The target is a DUF6966 domain-containing protein from Enterobacterales.

Target sequence: MKSEIKKTVIDIVSILSNNDEHSWARTFEKLGSELDVDYEQALDALKGLYGGMGTFNDIILHKDGMPLMKENDELDNLRHILYNQLKSEINAL

Starting minibinder: DEALRRRIAEAFRQMRSHVRTVAGARGVDGDADRAFLSEAARRVAAGDPSLVDEAFERLRSFVERNGLDADEFVEFYRRRIARR

Co-folded model of the target and the binder:
């Protein structure tokens, strides 16, 4: 499960970086590396990005002020995959 | 329908975030539109859809004032609401 979560985080970092969401990309990069340092804390931190003000769920990838279609569909898919991975792994611990 | 209400509320929060980004990049004001979208999202989540139509009208107006394709912009969010 850890390697699967790390792969999903890497994919999220990539799509965020490629579409001008550098602050969120750095956040996911940092938490991805923390999976190897403090696994349970990193899982909780990642899941915490889905709640609160200015959440990961509020991000829309855009170019020149217009929302991107394909890229946001992929981000939606990655959001769903990661959330389910985190929920399952946290419950298993 | 709770699932539909959640999708609408989520879309309005996404619109709010998008308006902030466009306004910031262009050096224009978007605060009133963002506040309206926040309230519309809150009301929808509570079962009150009364601001939904005006929220879309405000989004359209904001997009048009900034020289963007309002039909495409609005349709993007309508499509997201329609998804399961």

Every structure here is a prediction, and every outcome is computed from such models rather than measured.

Round 1 applies Gln14His + Arg26Ser to the binder's first helix. Gln14 hydrogen-bonds to the backbone of target Asn57 and rests against Asp58 and Ile60, while Arg26 only grazes target Asp64 and Gly65. The pair ranks far worse than the starting design, which remains the baseline. No reliable complex emerges; losing the glutamine's hydrogen bond is a plausible cause, though the swaps cannot be separated.

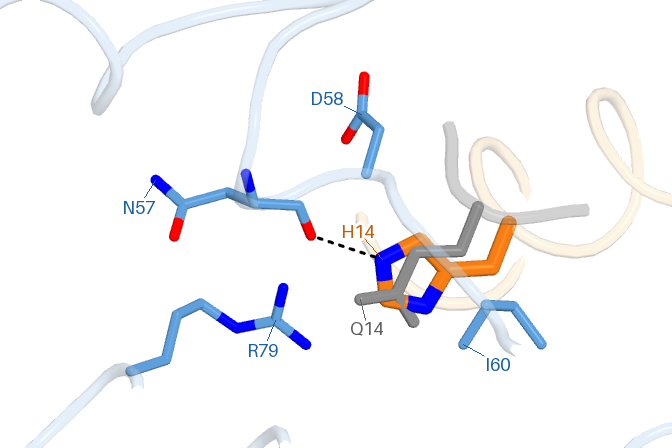
Gln14His, with the old side chain gray, the new one orange, and target Asn57, Asp58, Ile60 and Arg79 blue. In every panel, a dashed line is a polar contact in that particular model; the text goes by what most predictions agree on, which may be fewer bonds.

Round 2 tries His18Leu + Phe73Tyr. His18, in helix 1, lies against target His62 and Pro67 and hydrogen-bonds to the Gly65 backbone; Phe73, in helix 4, covers target Met66 and Pro67. The design ranks far worse, with no dependable placement. Leucine's lack of a polar group or tyrosine's added hydroxyl could be responsible.

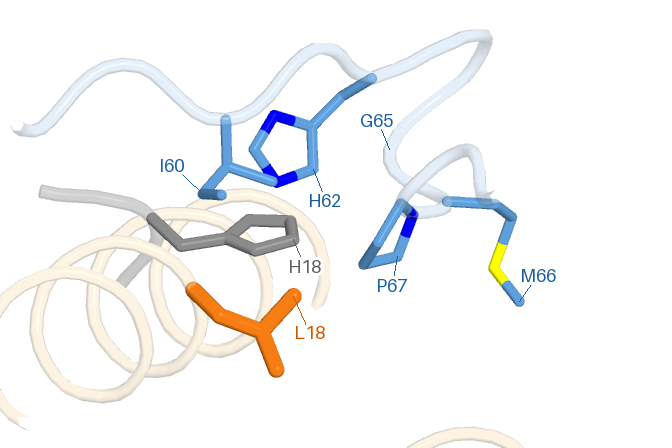
His18Leu beside target His62, Gly65, Met66 and Pro67.

Round 3 makes Arg13Val in helix 1, where the arginine forms a salt bridge with target Asp58. This ranks far worse. Valine hardly reaches the aspartate, and contacts with target Gly65 and Ile60 lapse elsewhere, although one with Met69 appears. The position probably needs arginine's length and charge.

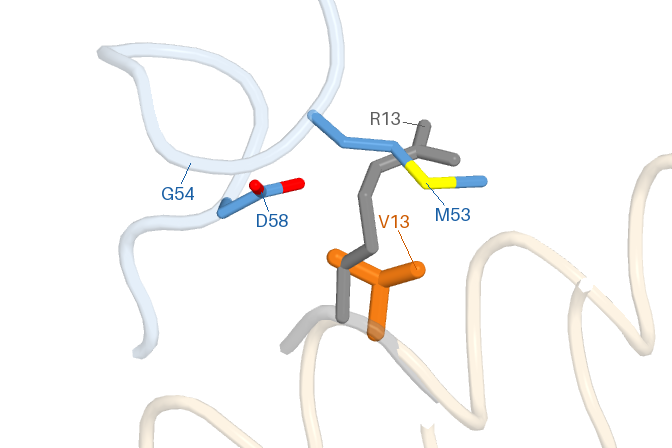
Arg13Val near target Met53, Gly54 and Asp58.

Round 4 combines His18Thr + Arg83Lys, replacing the histidine that meets target His62, Gly65 and Pro67 and a helix 4 arginine paired with target Asp73 and Asp76. It ranks better and becomes the baseline. Thr18 hydrogen-bonds to His62, and Lys83 keeps both salt bridges. Binder Ser17 gains a hydrogen bond to the target's Ile60 backbone and binder Arg20 pairs with target Glu21, while packing on Gly65 recedes. A smaller residue at 18 may let the helix settle, but lysine could also contribute.

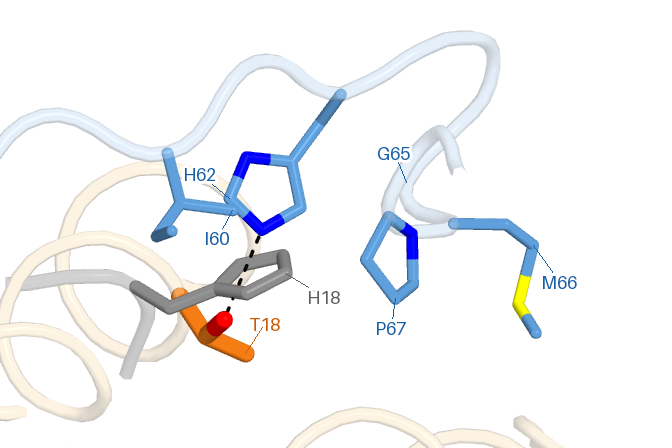
His18Thr among target Ile60, His62, Gly65 and Pro67.

In round 5, Thr21Leu alters a helix 1 residue that leans on target His62. The variant ranks worse. Leucine touches the same histidine, so the contacts offer no explanation; its greater bulk may fit less well.

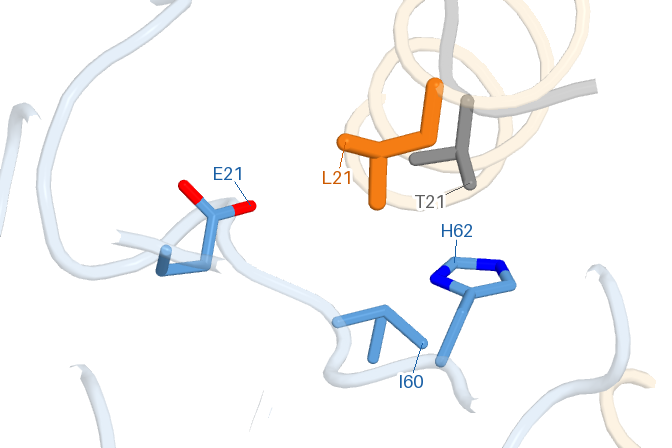
Thr21Leu with target Glu21, Ile60 and His62.

Round 6 brings Ser17Thr + Thr21Val, at residues that respectively bond to the target's Ile60 backbone and touch its His62. Ranking better, the pair is carried forward. Thr17 now hydrogen-bonds to the backbone of target Asp58 and nestles against Ile59 and Ile60, while Val21 stays on His62. Threonine's extra methyl and valine's compact nonpolar surface may each improve the fit.

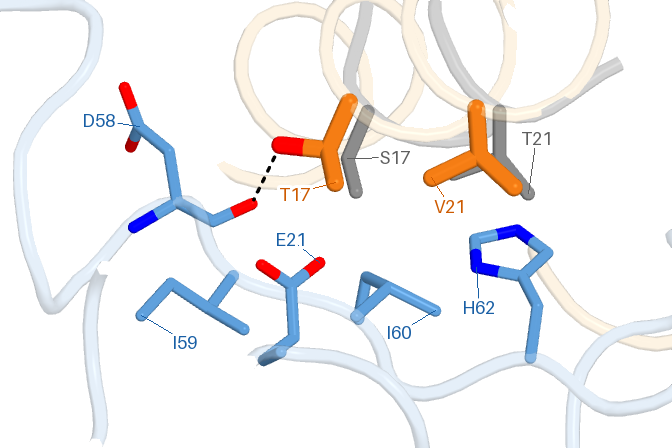
Ser17Thr + Thr21Val facing target Asp58, Ile59, Ile60 and His62.

Round 7 turns to helix 4 with Phe76Leu, where the ring spans target Ile60, Pro67, Met69 and Asn72. The result ranks far worse. Leucine retains only Pro67 and Met69, and binder Ser38 parts from target Met53. The smaller side chain seems unable to cover so broad a patch.

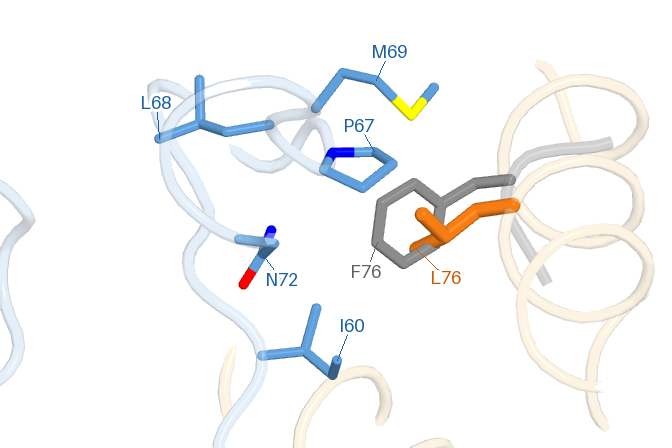
Phe76Leu against target Ile60, Pro67, Met69 and Asn72.

Round 8 tests Leu68Gln + Arg80Phe. Binder Leu68, in a loop, touches target Met66; Arg80, in helix 4, lies along target Ile60 and pairs with Asp76, close to the like charge of target Arg79. The combination ranks far worse and yields no trustworthy complex. Removing a salt bridge, making a greasy contact polar, or both could account for this.

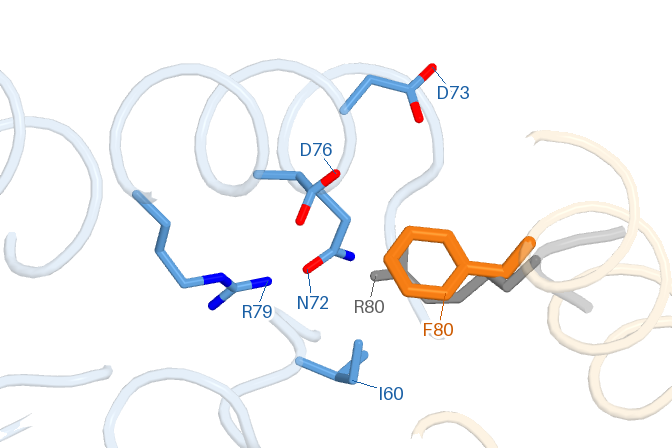
Arg80Phe near target Ile60, Asp73, Asp76 and Arg79.

Round 9 introduces Phe73Leu + Phe76Tyr. The first ring sits on target Met66 and Pro67, the second on Ile60, Pro67, Met69 and Asn72. The ranking is about the same, and the baseline stands. Leu73 keeps only Pro67, whereas Tyr76 retains its neighbors and hydrogen-bonds to Asn72; packing on target His62 and Gly65 grows elsewhere. An aromatic ring at 76 appears to preserve coverage, though gains and losses may be cancelling.

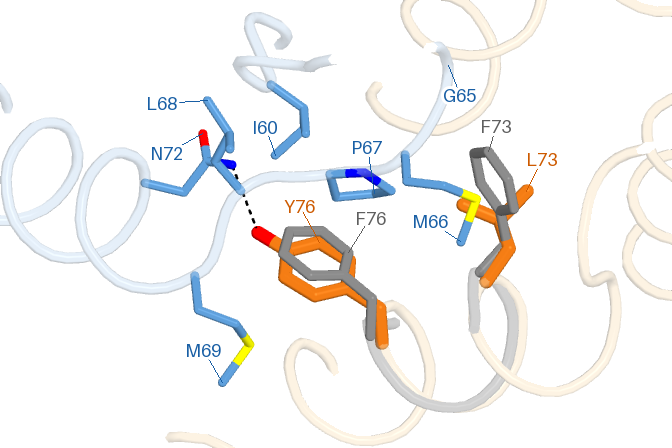
Phe73Leu + Phe76Tyr over target Ile60, Met66, Pro67, Met69 and Asn72.

In round 10, Ser38Phe + Phe76Ile changes a helix 2 serine touching target Met53, along with the ring that reaches from target Ile60 to Asn72. This ranks far worse, and the binder's placement becomes uncertain. Loss of the ring would echo round 7, but crowding at 38 is also possible.

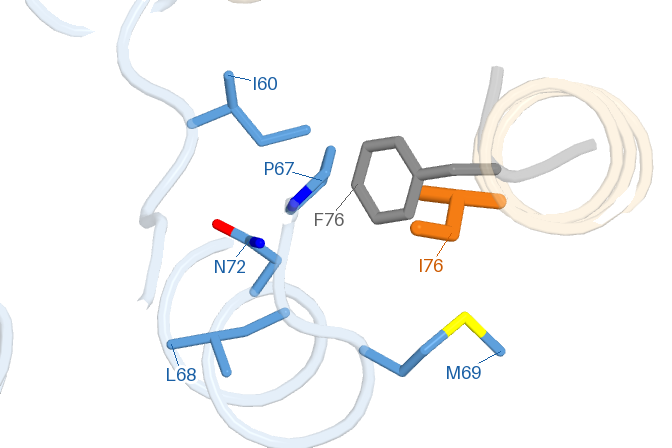
Phe76Ile beside target Ile60, Pro67, Met69 and Asn72.

Round 11 pairs Val22Gln + Ser38Met. Val22, in helix 1, just brushes target Gly65, and Ser38 contacts target Met53. The design ranks roughly level and is not kept. Gln22 hydrogen-bonds to the Gly65 backbone, but Met38 finds no lasting partner and binder Arg13 leaves Met53, perhaps offsetting the new bond.

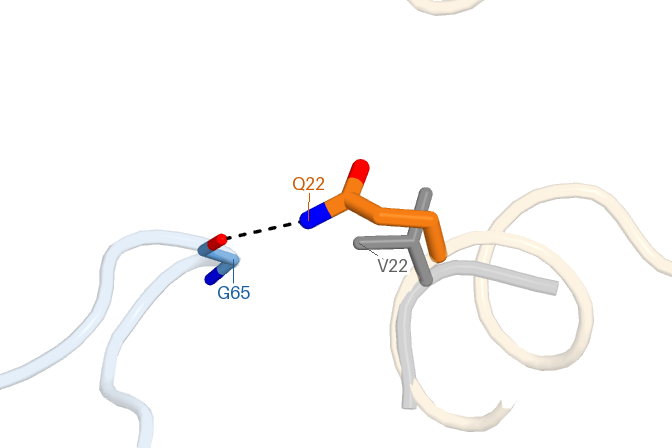
Val22Gln next to target Gly65.

Round 12 makes Glu72Ala in helix 4, where the glutamate rests on target Met66. The ranking hardly moves, leaving the baseline in place. Alanine scarcely reaches the methionine, suggesting that this contact contributes little.

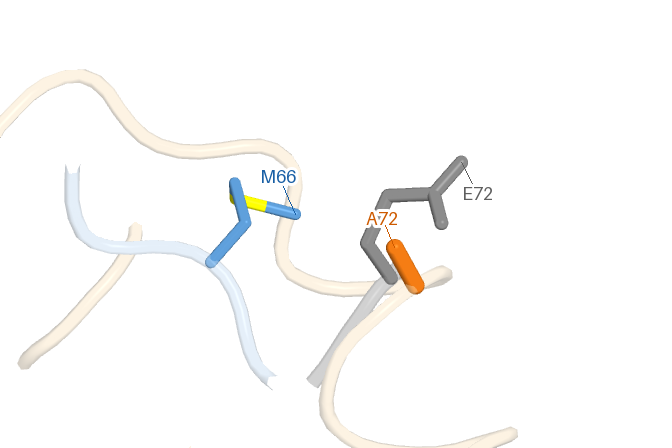
Glu72Ala next to target Met66.

Round 13 tries Gln14Val alone, at the residue that bonds to the target's Asn57 backbone and touches its Asp58 and Ile60. It ranks far worse, with no credible bound arrangement. Valine has neither the reach nor the amide of glutamine; together with round 1, this suggests a need for that particular hydrogen-bonding geometry.

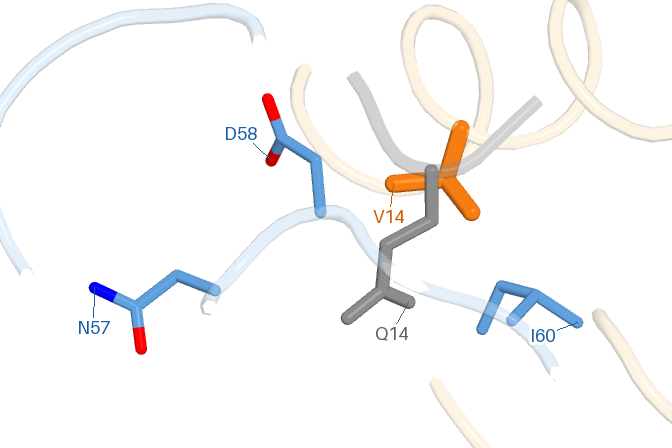
Gln14Val with target Asn57, Asp58 and Ile60.

Round 14 applies Val21Tyr + Val22His, where the first valine meets target His62 and the second skims Gly65. The pair ranks worse. Tyr21 still contacts His62, and His22 both touches Gly65 and bonds to its backbone, so the contacts do not explain the decline. Excess bulk at 21 would agree with round 5.

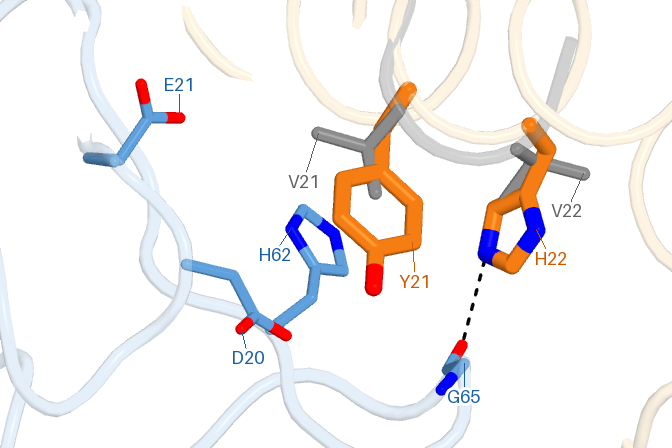
Val21Tyr + Val22His near target Asp20, Glu21, His62 and Gly65.

Round 15 tests Arg13Ile + Ala41Leu. Arg13 lies against target Met53 and forms its salt bridge with Asp58, while Ala41, in helix 2, is at the fringe of Met53. The variant ranks far worse and cannot be placed with confidence. The missing charge pair is the likely cause, as in round 3, although Leu41 may add to the damage.

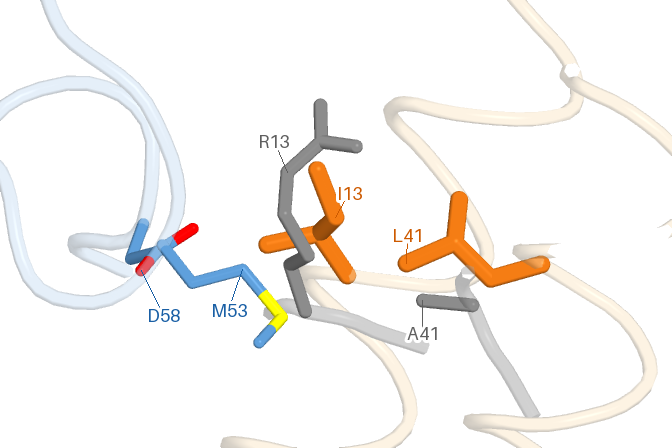
Arg13Ile + Ala41Leu beside target Met53 and Asp58.

Round 16 makes Thr18Ser, at the hydroxyl that hydrogen-bonds to target His62. The swap ranks better and is kept. Serine preserves the bond and also packs against the histidine; binder Val22 and Leu68 regain target Gly65, while Phe76 gives up target Met69. Shedding a methyl group probably lets the binder sit closer to this loop.

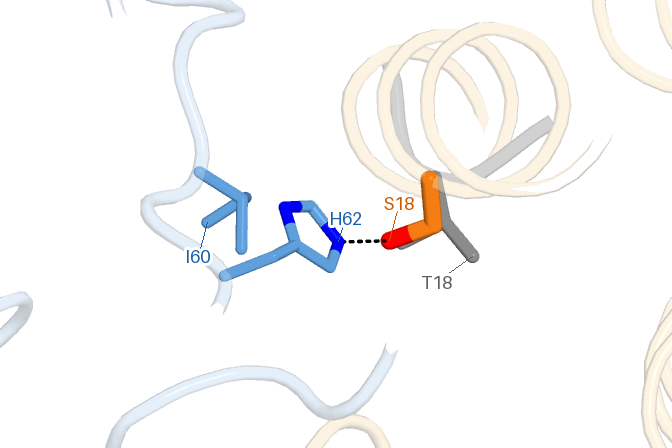
Thr18Ser with target Ile60 and His62.

The best design overall is that of round 16, which carries Ser17Thr + His18Ser + Thr21Val + Arg83Lys. It ranks far better than the start, and its interface is predicted with confidence.

Final minibinder: DEALRRRIAEAFRQMRTSVRVVAGARGVDGDADRAFLSEAARRVAAGDPSLVDEAFERLRSFVERNGLDADEFVEFYRRRIAKR

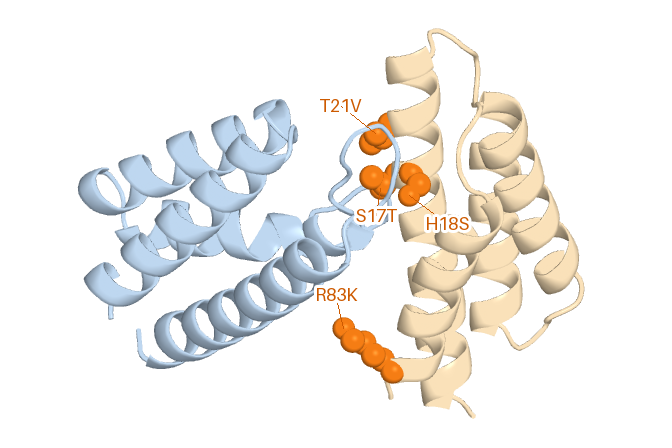
The final complex, with the target pale blue, the binder pale orange, and side chains that differ from the start as orange spheres.

Against this target, the predictions favor a binder that lays two helices along the stretch from Asn57 to Pro67, with positive charges facing the nearby aspartates. On binder helix 1, they favor arginine at 13 for target Asp58 and glutamine at 14 for the Asn57 backbone. Further along, compact side chains do best: a small hydroxyl at 18 for target His62 and, tested only together, threonine at 17 and valine at 21.

On binder helix 4, the models prefer an aromatic ring at 76, spread over target Ile60, Pro67 and Asn72. The best design also keeps basic residues at 80 and 83 for target Asp76 and Asp73, and nonpolar ones at 73 and loop position 68 for target Met66, although none of these was tested alone. Binder position 72 appears tolerant.

The changes to avoid are short nonpolar residues at 13 or 14, an aliphatic replacement at 76, and bulk at 21. An extra hydrogen bond does not guarantee a better ranking; the predicted gains come with modest adjustments of fit that leave the main anchors intact.